Fitting a helical minibinder to a PemK/MazF family toxin

The chemical problem at this site is that greasy and charged groups lie close together, much of the surface is loop, and the charges come in both signs. A binder has to cover the hydrophobic side chains while finding partners for the polar groups around them. The target is a type II toxin-antitoxin system toxin of the PemK/MazF family from a Deltaproteobacteria bacterium, and the binder has 72 residues. Every structure and every shift in binding here comes from computation, with nothing measured at the bench.

Target sequence: MPVGVPRRWHVYVVDREPRVGTKPGKQRPCLAIQPVEFGEAGLRSTVVLPTTTRLVRGEAFPLRVRVPAGVCRLAKDSDILIDQILARDNDLFRKDLGILPEGLQQEVRSALTEFLDLA

Starting binder: QFTRRERRRLRRLAPVALRLLRSLLPRVTDPELAAQVRAVLNDPDATPSRIFAVHQKVTAENMEAEDREAQQ

Structure prediction before any mutation:
């Protein structure tokens, strides 16, 4: 089932590129940070932040935000990679894993603001 | 050249990047990249620019390695 237009603050399973071979494993959970109205108006790509399960110890703000296992159906603790902003074609979004809790949305907001000097 | 505000931010953020590099070093598989990480971690005069450049390379390698393991 296609996910439709990706919605901000939802975590999705996103392909890295259009499938060309038969090899799995080029997918990763990504947090959509683009307001949905752009996709609803016809923009065909969505800005995301990828996640990794390759965790770090200690304070990582603003470069990472920790998401505990179980949040957004994530099987493992994960870090959202604040400095790895990228756009992906909407057709690459495979599965909606759910909305990031408000407290974590605020942490991501704060990290992006600090990293991108938006305040 | 950097403004005063920009220098302050770089000085604040560079220690974060160094902490990330220390945590990630055991997972770095390319020996040349691992040497670059150790060089930065052991150099008290490493510039923020050099630190962030190495961090970016390590982040990319970690994501690629994670993707390869998921394919297996």
């Amino acid at each position: 089932m296609p996910v439709g237009v990706p919605r901000r603050w939802h975590v999705y399973v996103v392909d890295r590129e259009p499938r060309v071979g038969t090899k799995p494993g080029k997918q990763r959970p990504c947090l959509a940070i683009q307001p949905v109205e752009f996709g609803e108006a016809g923009l065909r790509s969505t800005v995301v932040l990828p996640t990794t399960t390759r965790l770090v110890r200690g304070e990582a703000f603003p470069l990472r935000v920790r998401v505990p296992a179980g949040v957004c159906r994530l099987a493992k603790d994960s870090d959202i990679l604040i400095d790895q902003i990228l756009a992906r074609d909407n057709d690459l979004f495979r599965k909606d894993l759910g909305i990031l809790p408000e407290g974590l949305q605020q942490e991501v907001r704060s990290a992006l603001t600090e990293f991108l000097d938006l305040a | 050249q950097f403004t005063r505000r920009e220098r302050r931010r770089l000085r604040r953020l560079a220690p974060v990047a160094l902490r990330l590099l220390r945590s990630l070093l055991p997972r770095v598989t390319d020996p040349e990249l691992a040497a670059q990480v150790r060089a930065v971690l052991n150099d008290p005069d490493a510039t923020p620019s050099r630190i962030f450049a190495v961090h970016q390379k390590v982040t990319a390698e970690n994501m690629e390695a994670e993707d390869r393991e998921a394919q297996q």

The binder engages through two helices. Helix 1 runs along the target's V56 to L63 loop and reaches its acidic E114 and D117. Helix 3 ends in acidic residues facing the target's R16, R28 and R54. Each variant is built on, and compared with, the best design so far, which I'll call the working design. All swaps are in the binder.

When L13→A is modeled, the complex with the target is destabilized. In helix 1, L13 rests against the target's P62, whereas alanine only grazes L63. The binder's R9 picks up a salt bridge to target E114, but that apparently doesn't make up for the missing hydrophobic contact. Leucine stays.

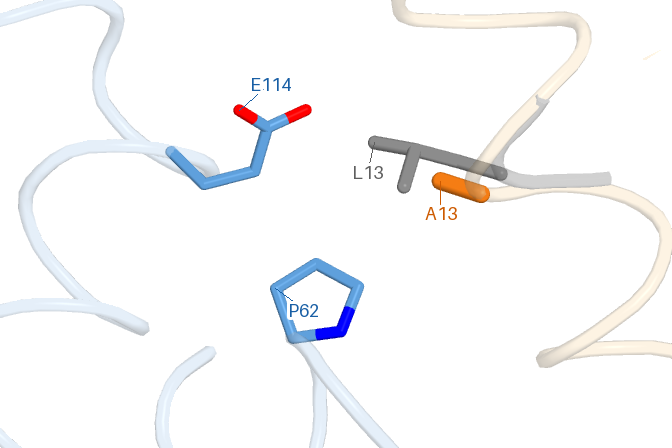
L13→A near target P62 and E114, with the old side chain in gray, the new one in orange and target residues in blue. Each close-up shows one of several predicted models, with close polar atoms joined by dashes; a bond that most other predictions lack is treated as absent in the text.

Against the target, the R19→P form is predicted to perform worse than the working design. R19, further along helix 1, lies against target E59 and hydrogen bonds to its backbone. Proline makes no lasting contact. It has no hydrogen bond donor and tends to distort a helix, and either could explain the result. The swap is dropped.

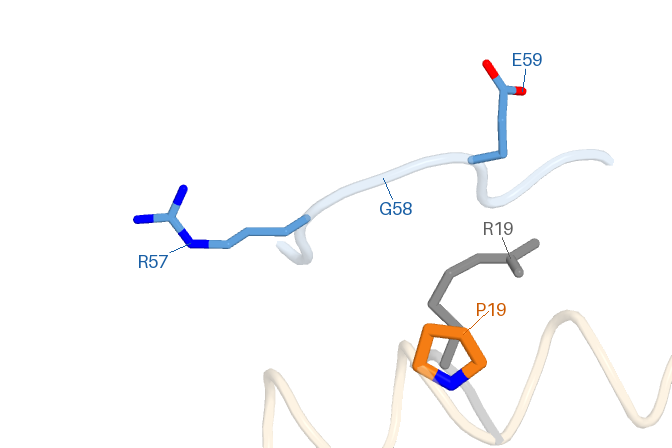
R19→P beside target R57, G58 and E59.

I'd call Q71→E neutral for predicted binding. Near the end of helix 3, both side chains lean on the target's K26. An acid next to a lysine looks attractive on paper, but no salt bridge appears, and Q71 remains.

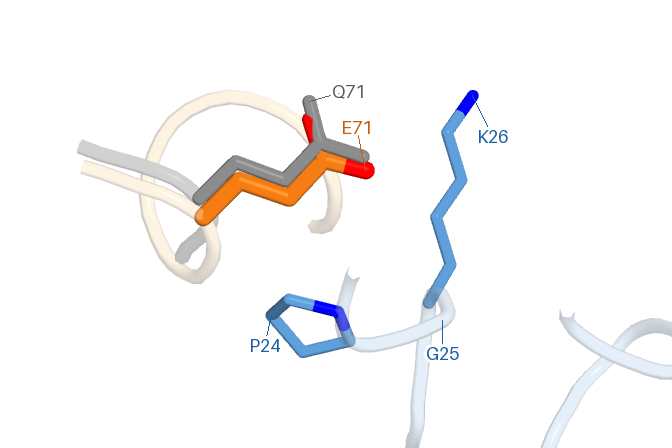
Q71→E with target P24, G25 and K26.

Computed binding strength for the E64→D/E66→D variant seems lower than for the working design. Both helix 3 acids become one methylene shorter. D64 keeps the salt bridge to target R16, and D66 keeps the one to R28 along with the hydrogen bonds to T52 and T53. What goes missing is E66's contact with target R54. That makes position 66 a suspect, though a paired swap can't assign blame. Both glutamates stay.

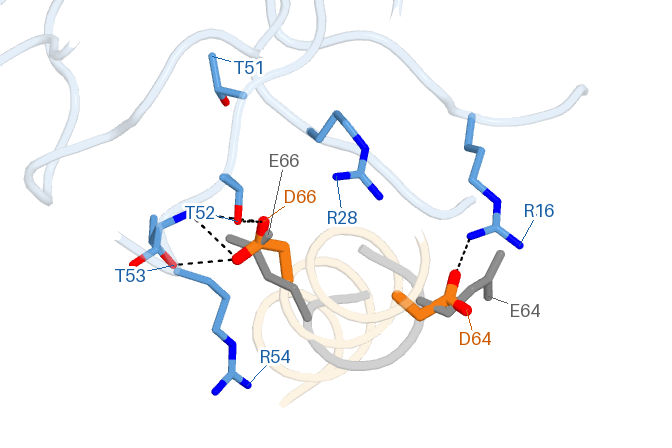
E64→D/E66→D among target R16, R28, T52, T53 and R54.

My guess from the model is that R19→Q leaves binding unchanged. Glutamine gives up arginine's contacts with target E59 and hydrogen bonds to the backbone of R57 instead. This looks like an even trade, and suggests the position doesn't need a positive charge. The working design keeps R19.

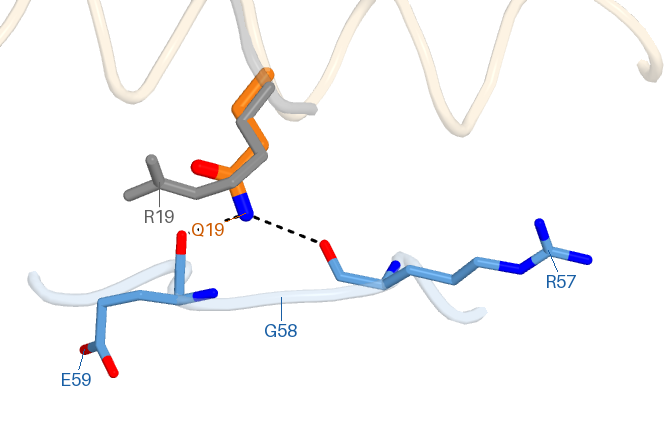
R19→Q alongside the target's R57 to E59 stretch.

When S23→A/E66→A is modeled, the complex is severely destabilized, and the binder can no longer be placed with confidence. Before the swaps, S23 in helix 1 touches target V56 and hydrogen bonds to the R57 backbone, while E66 ties helix 3 to R28, T52, T53 and R54. Alanine can reproduce neither polar role, so both helices may lose their grip together. I can't divide the damage between the swaps, and neither is kept.

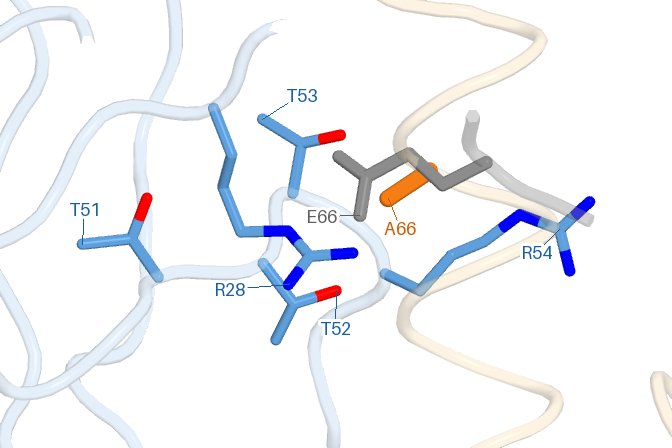
The E66→A half of the pair, with target R28, T52, T53 and R54.

Against the target, the R19→N form is predicted to outperform the working design. Asparagine hydrogen bonds to the backbones of both target R57 and E59, whereas glutamine reaches only the first and arginine only the second. The short amide seems to have the right reach for this loop. A hydrogen bond also appears between binder H55 and target D83, which may contribute. N19 joins the working design.

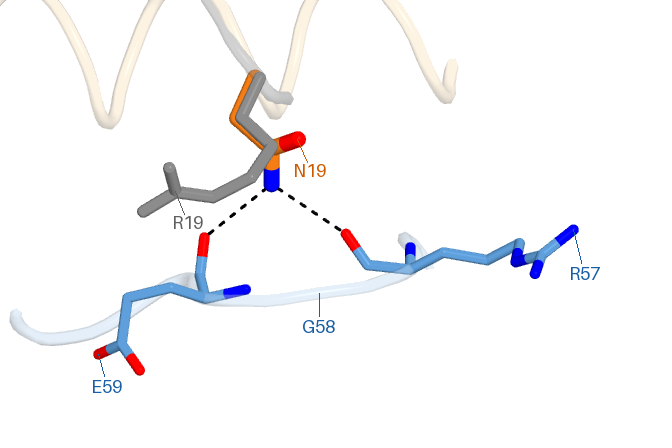
R19→N next to target R57, G58 and E59.

I'd call L13→I/L20→I a predicted winner for binding the target. I13 keeps the contact with target P62 and adds L63. I20 still touches V56 and L63, but exchanges A60 for R64. Isoleucine has the same volume as leucine and branches closer to the backbone, so the gain plausibly comes from shape. It arrives even though binder R9 loses a hydrogen bond to the target's F115 backbone and H55 loses its bond to D83. Both swaps are carried forward, and the credit belongs to the pair.

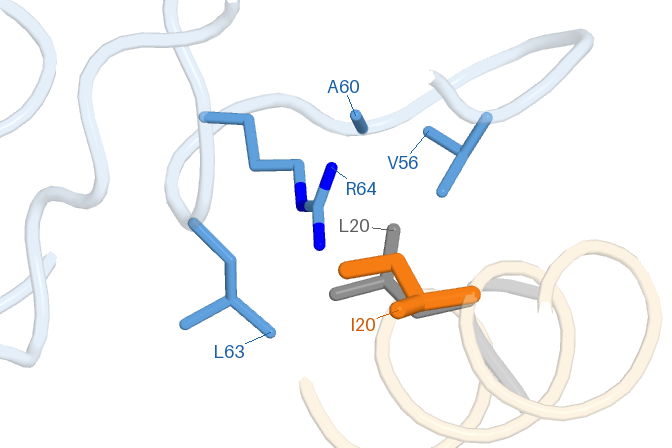
L20→I, one of the paired swaps, amid target V56, A60, L63 and R64.

Predicted binding for the E66→Q variant seems weaker than for the working design. Glutamine has nearly the same shape as glutamate and still hydrogen bonds to target T52 and the T53 backbone. However, the salt bridge to R28 is gone, as are the bond to the T53 side chain and the contact with R54. I infer that the charge matters between these arginines. E66 stays.

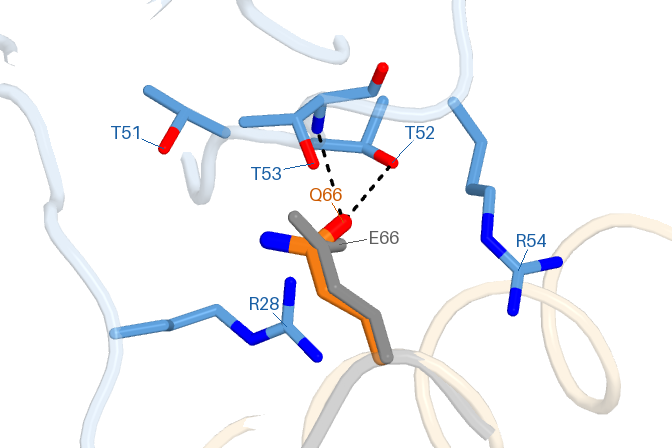
E66→Q with target R28 and the T51 to R54 segment.

My guess is that Q56→A makes no real difference to computed binding. The binder's Q56 sits in helix 3 without a persistent target contact, and alanine has none either. With no gain on offer, the glutamine is left in place.

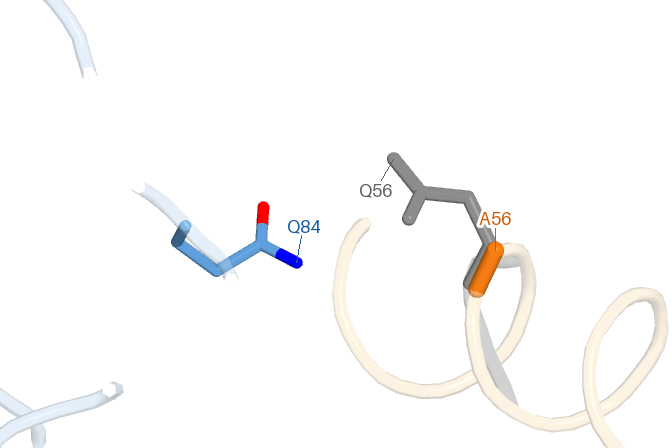
Q56→A in the neighborhood of target Q84.

When M63→V is modeled, the complex is strongly destabilized. The binder's M63 extends from helix 3 to touch target R28, P50 and L81. Valine keeps the backbone hydrogen bond and the contact with R28 but falls short of the other two, and binder L24 also loses touch with target R54. Being hydrophobic is apparently not enough here, since the side chain also needs length. Valine's poorer fit to a helix could add to the cost. Methionine is retained.

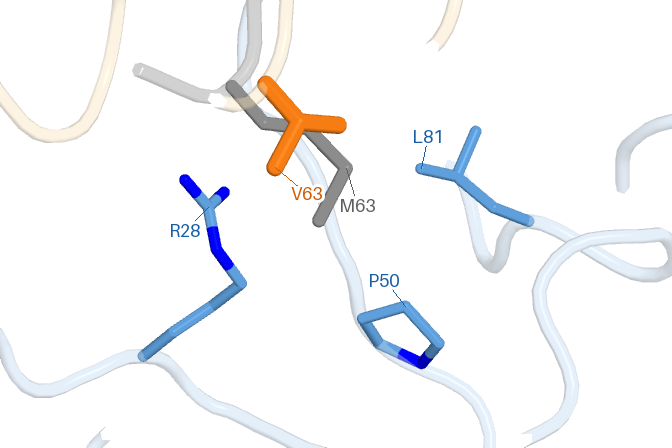
M63→V facing target R28, P50 and L81.

Against the target, the S23→A form is expected to do worse than the working design. Alanine still touches target V56, but without the hydroxyl, the hydrogen bond to the R57 backbone disappears. Tested alone, this small polar group seems to earn its place, although the setback is milder than when E66 is removed with it. S23 stays.

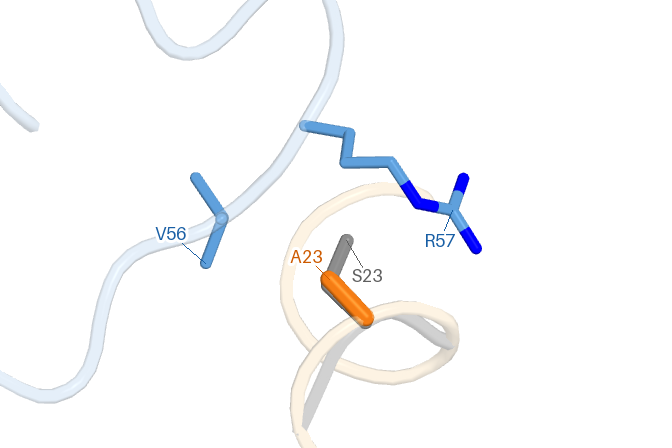
S23→A beside target V56 and R57.

I'd call E66→D a loser for predicted binding. As in the earlier pair, aspartate preserves the salt bridge to target R28 and the hydrogen bonds to T52 and T53, but misses R54. Elsewhere, binder E64 loses a salt bridge to target K26, and I20 gains contact with A60. Taken with the glutamine result, this suggests that position 66 needs both the charge and the reach of glutamate, which is kept.

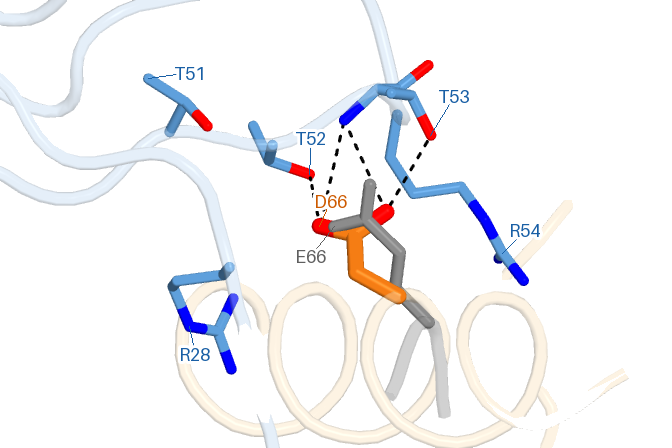
E66→D on its own, with target R28, T52, T53 and R54.

Modeled binding strength for the R9→H variant seems higher than for the working design. Near the start of helix 1, R9 lies against target D117 and forms a salt bridge with it. Histidine gives up the bridge but still touches D117, settles against F115 and hydrogen bonds to the E114 backbone. Binder I13 now reaches F115 too, while L24 loses contact with target R54. A compact ring that helps cover the phenylalanine may be worth more than an ion pair. H9 goes into the working design.

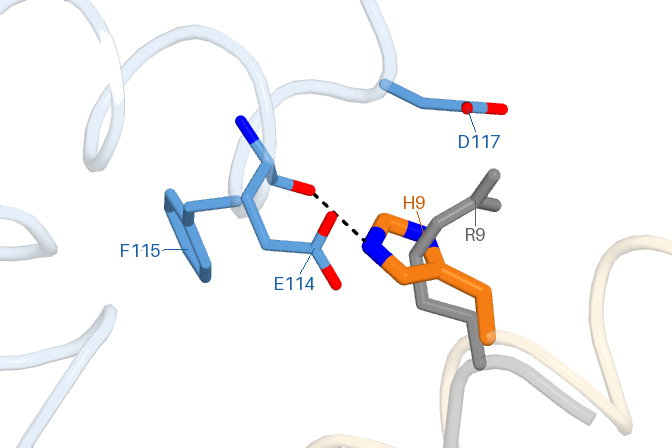
R9→H by target E114, F115 and D117.

My guess from the prediction is that T59→V leaves binding about where it is. These similarly shaped side chains both touch target Q84 from helix 3, so the hydroxyl looks dispensable. The binder does lose the N62 hydrogen bond to target R54, the E64 salt bridge to K26 and the D67 salt bridge to R16, and the contacts don't explain why that costs so little. T59 remains.

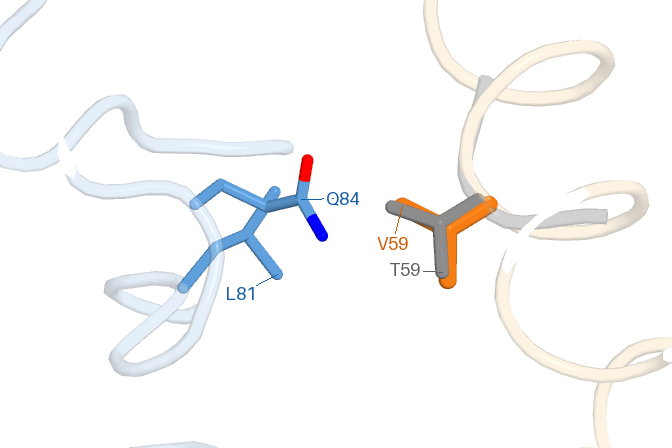
T59→V near target L81 and Q84.

When R12→K is modeled, the stability of the complex is essentially unaffected. Lysine keeps the salt bridge from helix 1 to target E114 and also lies against that residue, while binder H9 slips off F115. Either positive side chain seems to serve, and the working design keeps arginine.

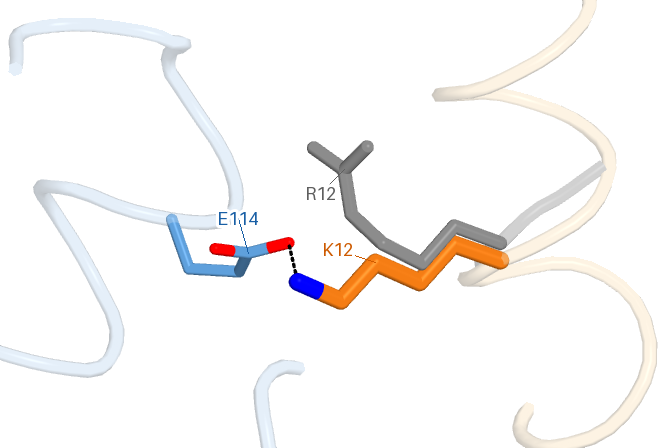
R12→K opposite target E114.

Against the target, the I13→Y form is predicted to fare worse than the working design. I13 nestles among target P62, L63 and F115. Tyrosine keeps P62 and adds a hydrogen bond to E114, but loses L63 and F115, and binder H9 loses F115 as well. The ring is probably too bulky for a spot that alanine underfills. Isoleucine stays.

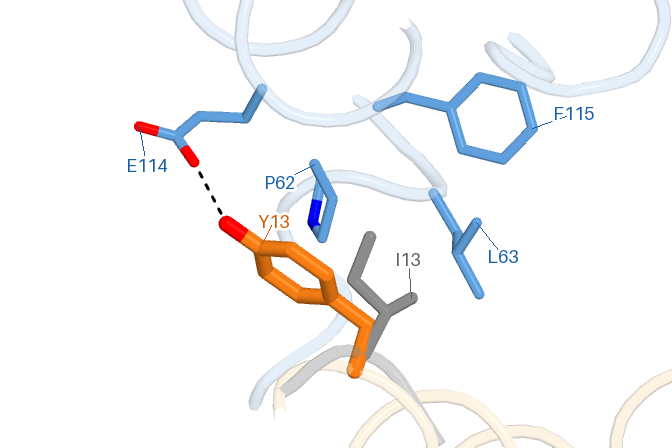
I13→Y among target P62, L63, E114 and F115.

The best design overall carries R9→H/L13→I/R19→N/L20→I, all in helix 1. It is predicted to bind far better than the starting design, with a confidently modeled interface.

Final binder: QFTRRERRHLRRIAPVALNILRSLLPRVTDPELAAQVRAVLNDPDATPSRIFAVHQKVTAENMEAEDREAQQ

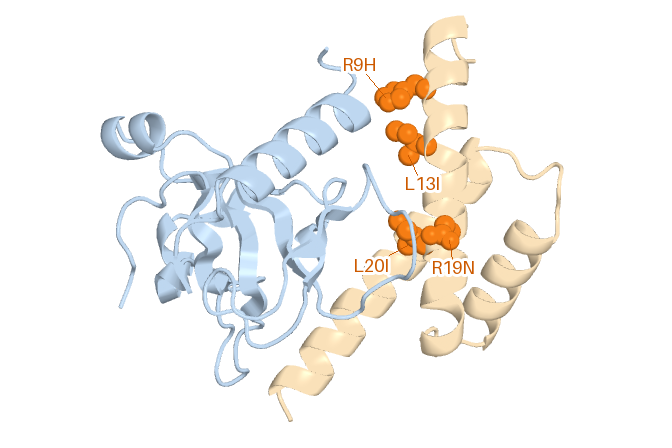
The whole final complex, with the target in pale blue, the binder in pale orange and the side chains that differ from the start as orange spheres.

So what does this target want? On binder helix 1, the predictions favor medium-sized aliphatic side chains at 13 and 20, with the isoleucine pair preferred, covering the target's V56, P62, L63 and F115. They favor histidine at 9 beside F115, and short polar side chains, N19 and S23, that hydrogen bond to the target's loop backbone at R57 and E59. Arginine and lysine do about equally well at 12.

On helix 3, they favor a long hydrophobic methionine at 63 reaching target P50 and L81, and a full-length glutamate at 66 against R28, T52 and T53. Binder positions 56, 59 and 71 tolerate the swaps tried. The changes they warn against are shortening 63, shortening or neutralizing 66, removing the hydroxyl at 23, putting proline at 19, and going as small as alanine or as large as tyrosine at 13.